The target was a PTS EIIB type-2 domain-containing protein from Bacilli.

Target sequence: MNILTVCGMGSGSSLILKMNVDEILEAEGRDAEVEACDIGSVGAHSADLILATRDFKDPLEEYSVDKIFLGNVVDKVAIKKELDKYFEGKGN

Starting nanobody, numbered sequentially along the chain: EVQLVESGGGLVKPGGSLRLSCAASGFTFSDESMFWFRQAPGKEREFVSAINARGRTLYADSVKGRFTISRDNAKNSLYLQMNSLRAEDTAVYYCVTQLFLDGEWHLYWGQGTLVTVSS

Modelled complex:
């Protein structure tokens, strides 16, 4: 499974989110590949799930990939809750 | 009280090197991910590098191969070795951590240290 964390150009938020997602997935024993990119590069990536902040909802609307929108890239509890909900919905 | 105090900034010529330090206190340094961000005049803050508690590192593409992040848990210190400096590296550099305090996760920022790369 490929997960893409998305941020604005040069902001680094997608890298913070990637680090937090990697930590959560490792702790839960889930096998997924996480890659960070900026909003301008999303189309160059193949992904099953996109994580981004809510301000990217409109720019990401054109992609049919599953999406999770977060209020805070450092809120590991909220990130874990949304990931757990997504994986539970997939029958995992 | 959480404190992050950067030092080591200064004026350096293109191609030169600097080593930034960050002294951390008020939290268990060895348990937490640490970050360097920078802000150039008239620009937004941008990610430079990160190191987690296990020593795994990340770098912005613009600094890969030139900058090295490291930590010394015995000294509660974070470092950034900056080599082959360019004019575009001119910025205030911030030491940053993420902590769960008072029921929330927050980013905590130091005061910053100025790096100027100029002939």
């Amino acid at each position: 499974m490929n997960i893409l964390t998305v941020c604005g150009m040069g902001s680094g938020s997608s890298l913070i989110l990637k680090m937090n997602v990697d930590e959560i997935l490792e702790a839960e024993g889930r096998d997924a590949e996480v890659e960070a990119c900026d909003i301008g590069s999303v189309g160059a990536h193949s992904a099953d799930l996109i994580l981004a902040t809510r301000d990217f909802k409109d720019p990401l609307e054109e992609y049919s990939v599953d999406k999770i929108f977060l209020g805070n890239v450092v809120d590991k509890v909220a990130i874990k809750k949304e990931l757990d909900k997504y994986f539970e919905g997939k029958g995992n | 009280e959480v404190q992050l105090v950067e030092s080591g900034g200064g004026l350096v010529k293109p191609g030169g090197s600097l080593r930034l330090s960050c002294a951390a206190s008020g939290f268990t340094f060895s348990d937490e991910s640490m970050f360097w961000f920078r802000q150039a005049p008239g620009k937004e803050r941008e990610f430079v590098s990160a190191i987690n508690a296990r020593g795994r590192t990340l770098y912005a593409d613009s600094v890969k191969g030139r900058f090295t992040i490291s930590r010394d848990n015995a000294k509660n210190s974070l470092y950034l070795q900056m080599n082959s400096l360019r004019a575009e590296d001119t910025a205030v550099y911030y030491c940053v951590t993420q902590l769960f305090l008072d029921g929330e996760w927050h980013l905590y920022w130091g005061q910053g240290t100025l790096v100027t790369v100029s002939s």

Every structure and every change in binding here was predicted by computation, not observed in an experiment.

## Candidate 1: S33W

We begin with S33W on the binder: predicted binding went down against the starting design, our first baseline. The mutation replaced a small serine in CDR1 with the bulkiest side chain available. Neither version could be placed on the target with confidence, so I had no contacts to explain the loss.

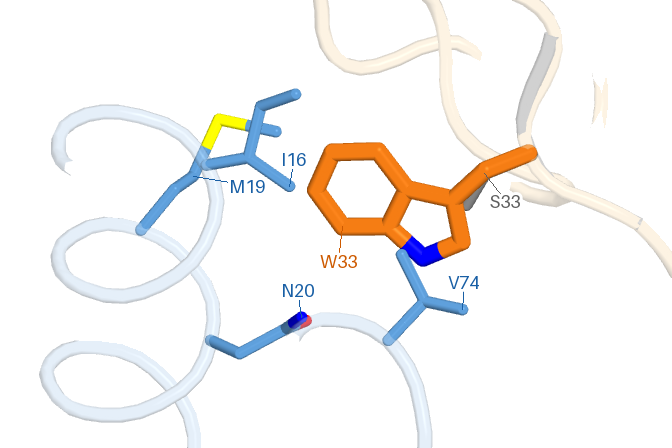
S33W near target I16, M19, N20 and V74, with the old side chain gray, the new one orange and the target's residues blue. These views use one predicted model apiece and draw its polar contacts as dashes; the text follows the consensus of the predictions, so the two can differ.

## Candidate 2: L107F

For the L107F variant, the prediction was a loss of binding relative to the baseline. This CDR3 position stayed hydrophobic, trading a branched side chain for an aromatic ring. The binder's placement was uncertain before and after, which left the cause open.

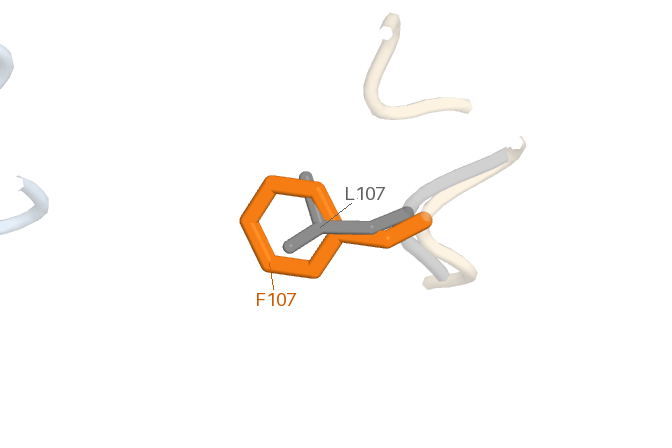
L107F, with no target residue close enough to be drawn.

## Candidate 3: A50F

Against the baseline, the A50F variant lost on predicted affinity. In CDR2, a lone methyl group gained a phenyl ring. That demands much more room, but without a dependable pose for either design, crowding was only a guess.

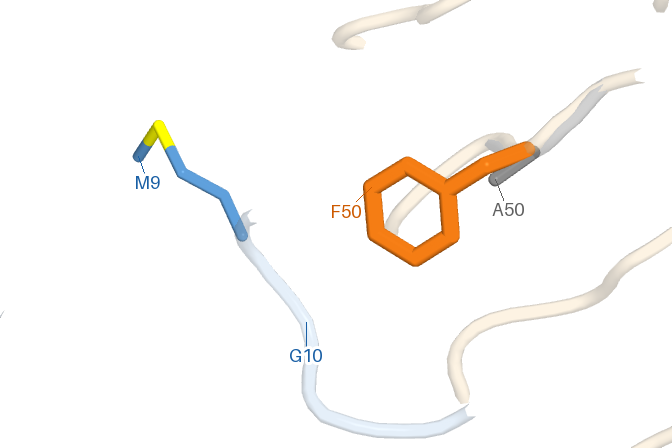
A50F, shown with target M9 and G10.

## Candidate 4: L58A, Q98S, L107Y

With L58A, Q98S and L107Y together, the binder was expected to hold the target more weakly than the baseline did. Side chains shrank at 58 in CDR2 and 98 in CDR3, while 107 became aromatic. No reliable binding geometry emerged, and I could not single out any one mutation.

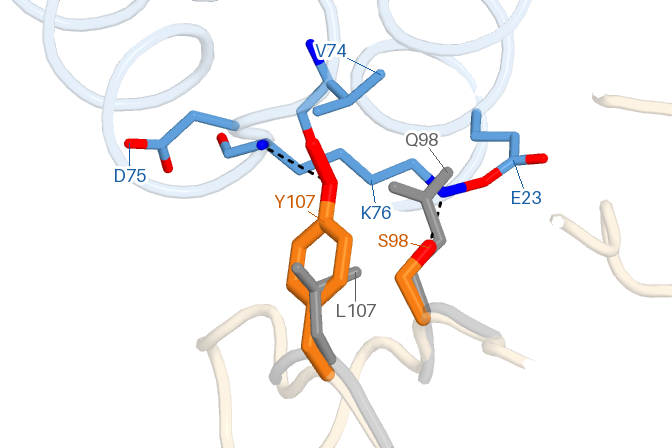
L107Y and Q98S, with target E23, V74, D75 and K76.

## Candidate 5: R54K, H106Y, L107V

Next came R54K, H106Y and L107V on the binder: computed binding fell below the baseline. These were fairly conservative swaps, keeping a positive charge in CDR2 and both a ring and a branched hydrophobe in CDR3. The complex remained unresolved, so contacts offered no explanation.

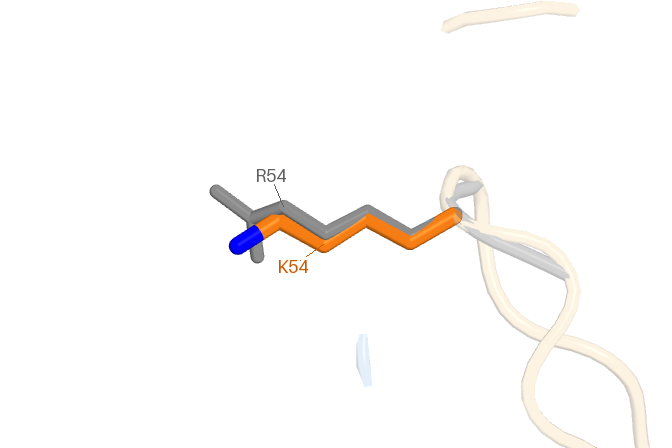
R54K, with no target residue near enough to appear.

## Candidate 6: L58A, Q98E, W105Y

When binding was modelled for the variant carrying L58A, Q98E and W105Y, the result was a loss relative to the baseline. CDR2 gave up hydrophobic surface, while CDR3 took on a negative charge and a smaller aromatic ring. Again there was no trustworthy interface to read, and the starting design stayed in place.

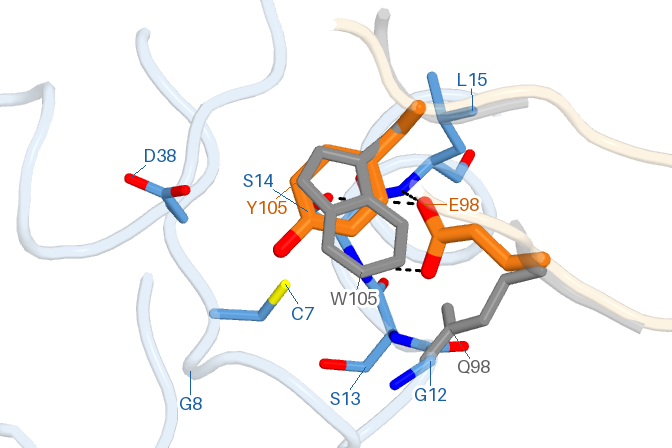
W105Y and Q98E, with target residues including G12, S13, S14, L15 and D38.

## Candidate 7: H106L

Set against the baseline, the H106L variant won on predicted affinity and was carried forward. Replacing a polar histidine in CDR3 with leucine gave a binder that could now be placed on the target with confidence.

Yet L106 itself only grazed target V74, a loop residue. Leucine suits a valine neighbour, but so light a touch hardly explained the gain. My inference was that it helped CDR3 adopt a shape in which the binder's Q98, W105 and L107 could all settle around that valine.

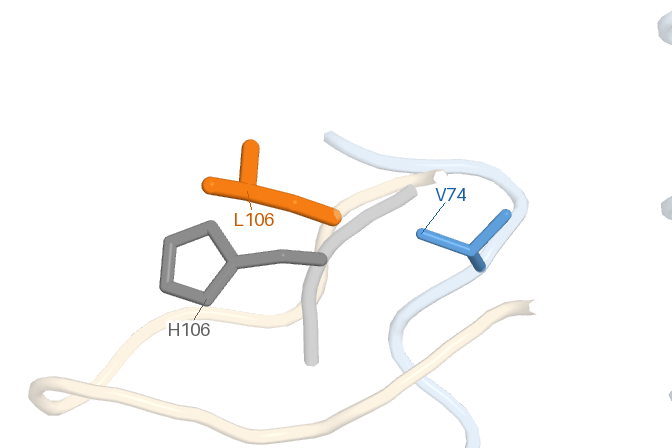
H106L beside target V74.

## Candidate 8: Q98M, E104R, W105Y

Adding Q98M, E104R and W105Y was expected to weaken binding compared with the new baseline. Consider what these CDR3 residues had been doing. Q98 had hydrogen-bonded to target N20 and rested against V74. W105 had made a backbone hydrogen bond to target N72 and lain across V74, D75 and K76. E104 had no lasting partner.

After the mutations, the pose became uncertain. Methionine cannot reproduce an amide's hydrogen bonding, and tyrosine covers less surface than tryptophan. Either could have mattered, as could the charge reversal at 104.

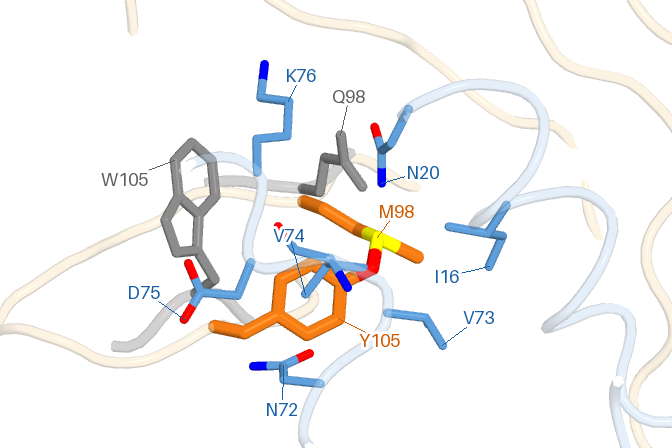
W105Y and Q98M laid onto the earlier pose, with target I16, N20 and N72 through K76.

## Candidate 9: W105E

Then W105E alone on the binder: predicted binding dropped relative to the baseline. The tryptophan had spread over target V74, D75 and K76, and with glutamate the binder had no clear placement. A backbone hydrogen bond like the one to target N72 need not depend on tryptophan, so I suspected the lost ring surface, perhaps compounded by repulsion from target D75.

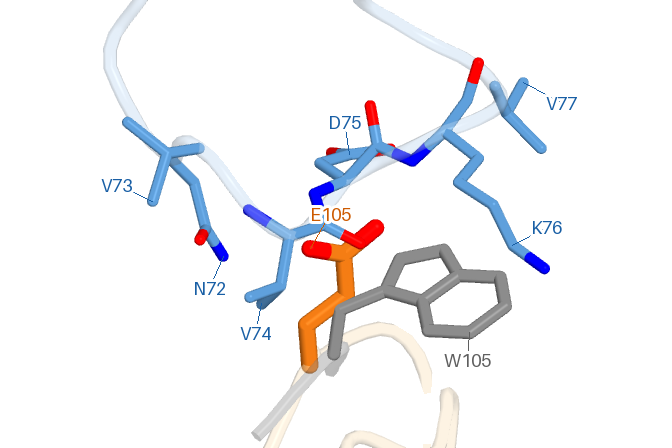
W105E laid onto the earlier pose, with target N72 through V77.

## Candidate 10: A50V, R56K, L58D

For the combination of A50V, R56K and L58D, the computed result was a loss of binding against the baseline. In CDR2, A50 had sat against target M19, L58 against K18 and M19, and R56 had formed a salt bridge with E26. The variant could not be positioned reliably. Aspartate seemed a poor replacement for leucine beside a methionine, although the bulkier valine or the shorter lysine may also have contributed.

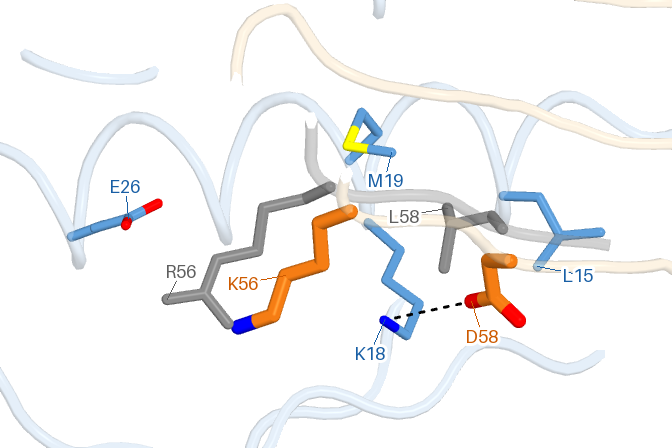
L58D and R56K, with target L15, K18, M19 and E26.

## Candidate 11: F35E, R54E, L107K

Against the baseline, the variant with F35E, R54E and L107K came out behind on modelled affinity. Binder F35, in CDR1, had leaned on target I16, and binder L107 on target V74. Both became charged. Meanwhile R54, which had paired with target E26, took on the same charge as its partner. The pose was no longer dependable, and any of these mismatches could have been responsible.

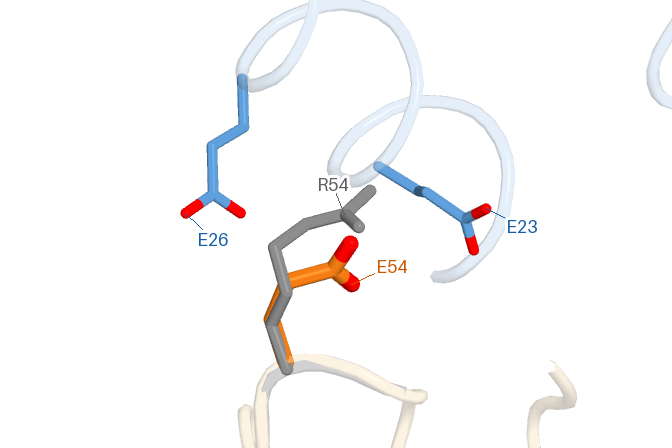
R54E laid onto the earlier pose, with target E23 and E26.

## Candidate 12: N52D

The N52D variant was expected to bind less tightly than the baseline. This CDR2 asparagine had nestled against target M19, whereas the aspartate version had no well-defined position on the target. The two side chains are nearly the same shape, which pointed to their chemistry: a negative charge was probably unwelcome so near target E23.

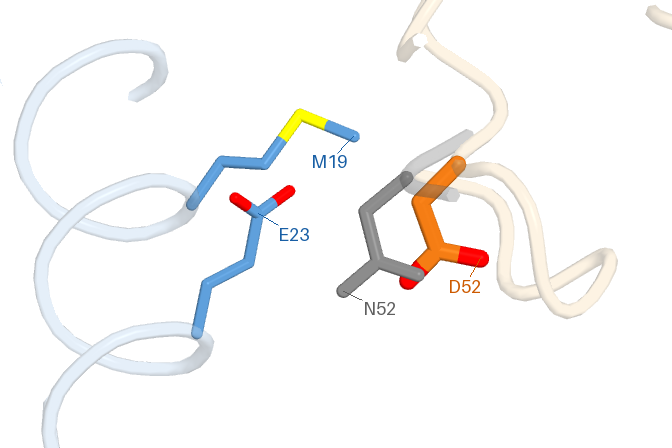
N52D, with target M19 and E23.

## Candidate 13: S33I, A53T, F100Y

Now S33I, A53T and F100Y on the binder: predicted binding rose far above the baseline, and all three were carried forward alongside H106L.

Serine 33 had only brushed target M19 and E23, but isoleucine fitted against M19, N20 and E23. Alanine 53, in CDR2, had lacked a consistent partner, but threonine pressed against target E23 and made both backbone and side-chain hydrogen bonds with it. Position 100, in CDR3, made no persistent contact as either residue.

The surroundings shifted too. Binder E32 gained a salt bridge with target K76. Binder N52 left target M19 and gained a hydrogen bond to E26, while binder R54 gave up its salt bridge with target E26 and came to rest on A27.

Plausibly, isoleucine filled a space that serine had left open and that tryptophan had been too large for, while threonine supplied a donor to an acidic helix. Because the mutations arrived together, none could take the credit alone.

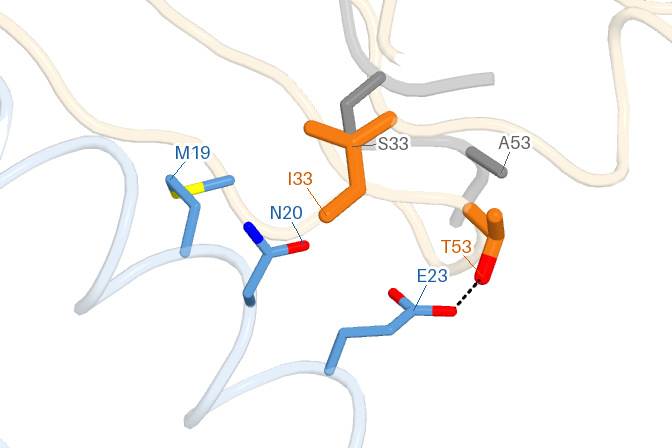
S33I and A53T, with target M19, N20 and E23.

## Candidate 14: N52D

Binding was computed for N52D again, this time on the new baseline, and the result was a large loss. Here the binder's asparagine had been hydrogen-bonding to target E23 and E26. With aspartate, no convincing pose remained. The likely reason was that an amide can donate hydrogen bonds to these glutamates, whereas a carboxylate lacks that donor and repels them.

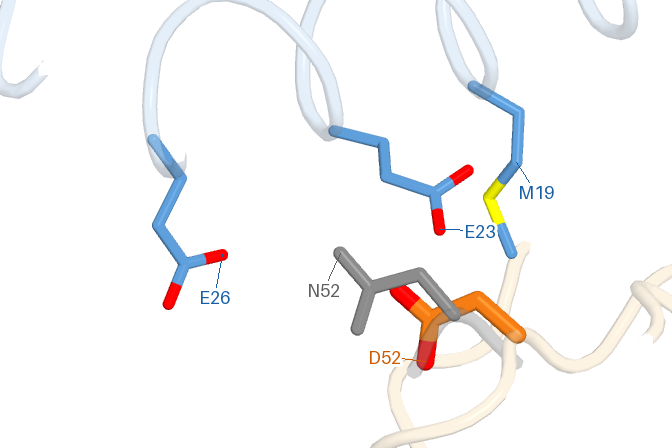
N52D, with target M19, E23 and E26.

## Candidate 15: W105L

Against the baseline, the W105L variant lost heavily on predicted affinity. The tryptophan had covered target V74 through V77, with a hydrogen bond to D75 and a backbone hydrogen bond to N72. Leucine left the binder's placement in doubt, so hydrophobicity alone was apparently not enough. Taken with the glutamate result, this suggested a need for the broad indole ring, and perhaps its hydrogen-bond donor.

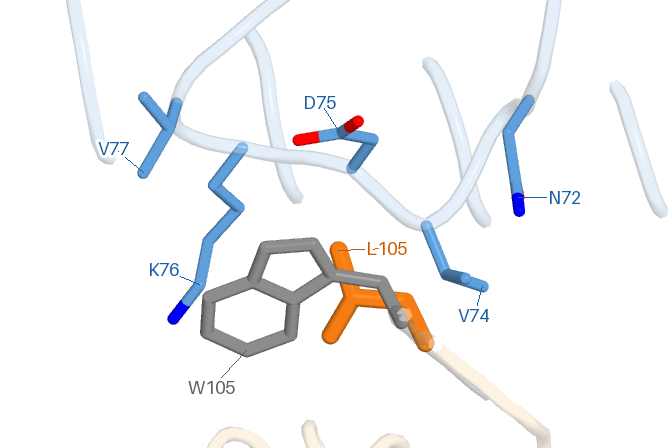
W105L, with target N72, V74, D75, K76 and V77.

## Candidate 16: D31N, N52F, L58D

With D31N, N52F and L58D, the binder was expected to bind far more weakly than the baseline. D31, in CDR1, had only skimmed target K76. N52 had bonded to target E23 and E26, and L58 had lain against L15, K18 and M19.

The variant gave no reliable complex. Phenylalanine lacks asparagine's donor group and aspartate lacks leucine's nonpolar surface, so those two were my likelier suspects, though their effects could not be separated.

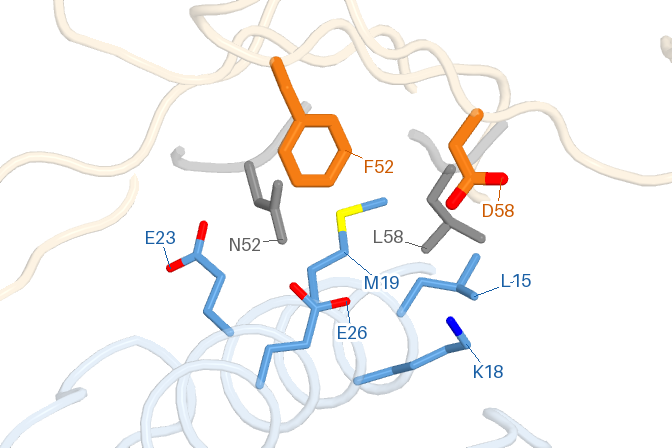
L58D and N52F, with target L15, K18, M19, E23 and E26.

## Candidate 17: R56N

Take R56N on the binder: predicted binding was down from the baseline. Arginine had stretched along target D22 and E26, forming a salt bridge with the latter. The shorter, neutral asparagine made only glancing contact with target M19 and E26. Binder R54 picked up a salt bridge to E26, but that apparently did not make up for the reach and charge lost at 56.

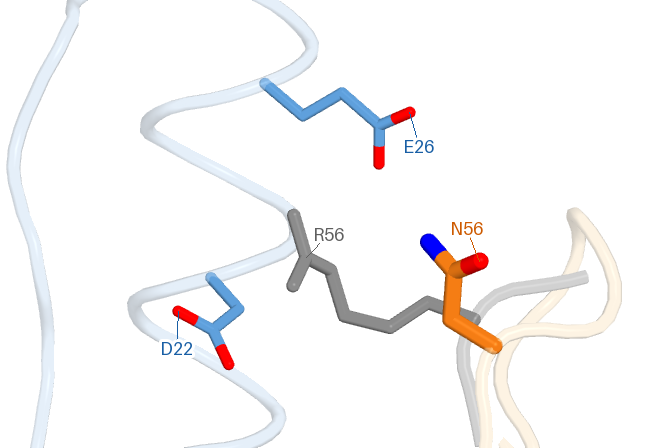
R56N, with target D22 and E26.

## What the predictions favored

The best design overall was candidate 13, carrying S33I, A53T, F100Y and H106L. Its predicted binding was far better than that of the starting design, and its interface was modelled with moderate confidence.

Final sequence: EVQLVESGGGLVKPGGSLRLSCAASGFTFSDEIMFWFRQAPGKEREFVSAINTRGRTLYADSVKGRFTISRDNAKNSLYLQMNSLRAEDTAVYYCVTQLYLDGEWLLYWGQGTLVTVSS

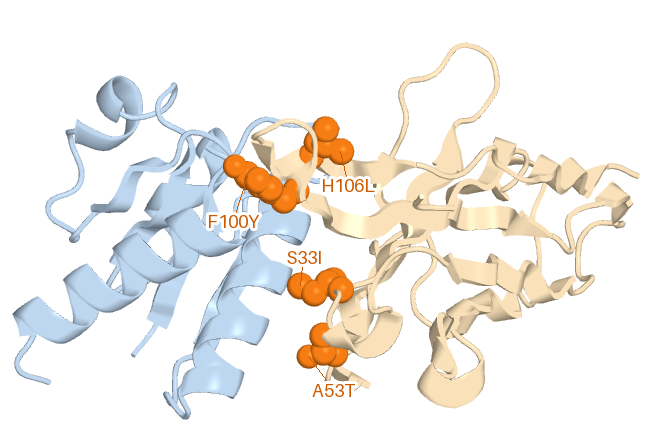
The whole final complex, with the target pale blue, the binder pale orange and the side chains that differ from the start as orange spheres.

So what did this target want? First, the predictions favored nonpolar cover for its helical residues L15, I16 and M19. The binder supplied I33, F35, A50 and L58, along with framework F37 and F47, which were never varied. Size seemed to matter, since tryptophan at 33 and phenylalanine at 50 each set the starting design back.

Second, they favored hydrogen-bond donors and positive charges facing the target's acidic D22, E23 and E26. On the binder, that meant asparagine at 52, threonine at 53 and long arginines at 54 and 56, with single mutations supporting the choices at 52 and 56.

Third, they favored a CDR3 gathered around target V74: tryptophan at 105, leucines at 106 and 107, and glutamine at 98 reaching to target N20. From CDR1, binder E32 complemented target K76.

The things to avoid were an acid at binder position 52, a short neutral residue at 56, a smaller replacement for W105 and, judging only from combined mutations, charges at the hydrophobic positions 35, 58 and 107.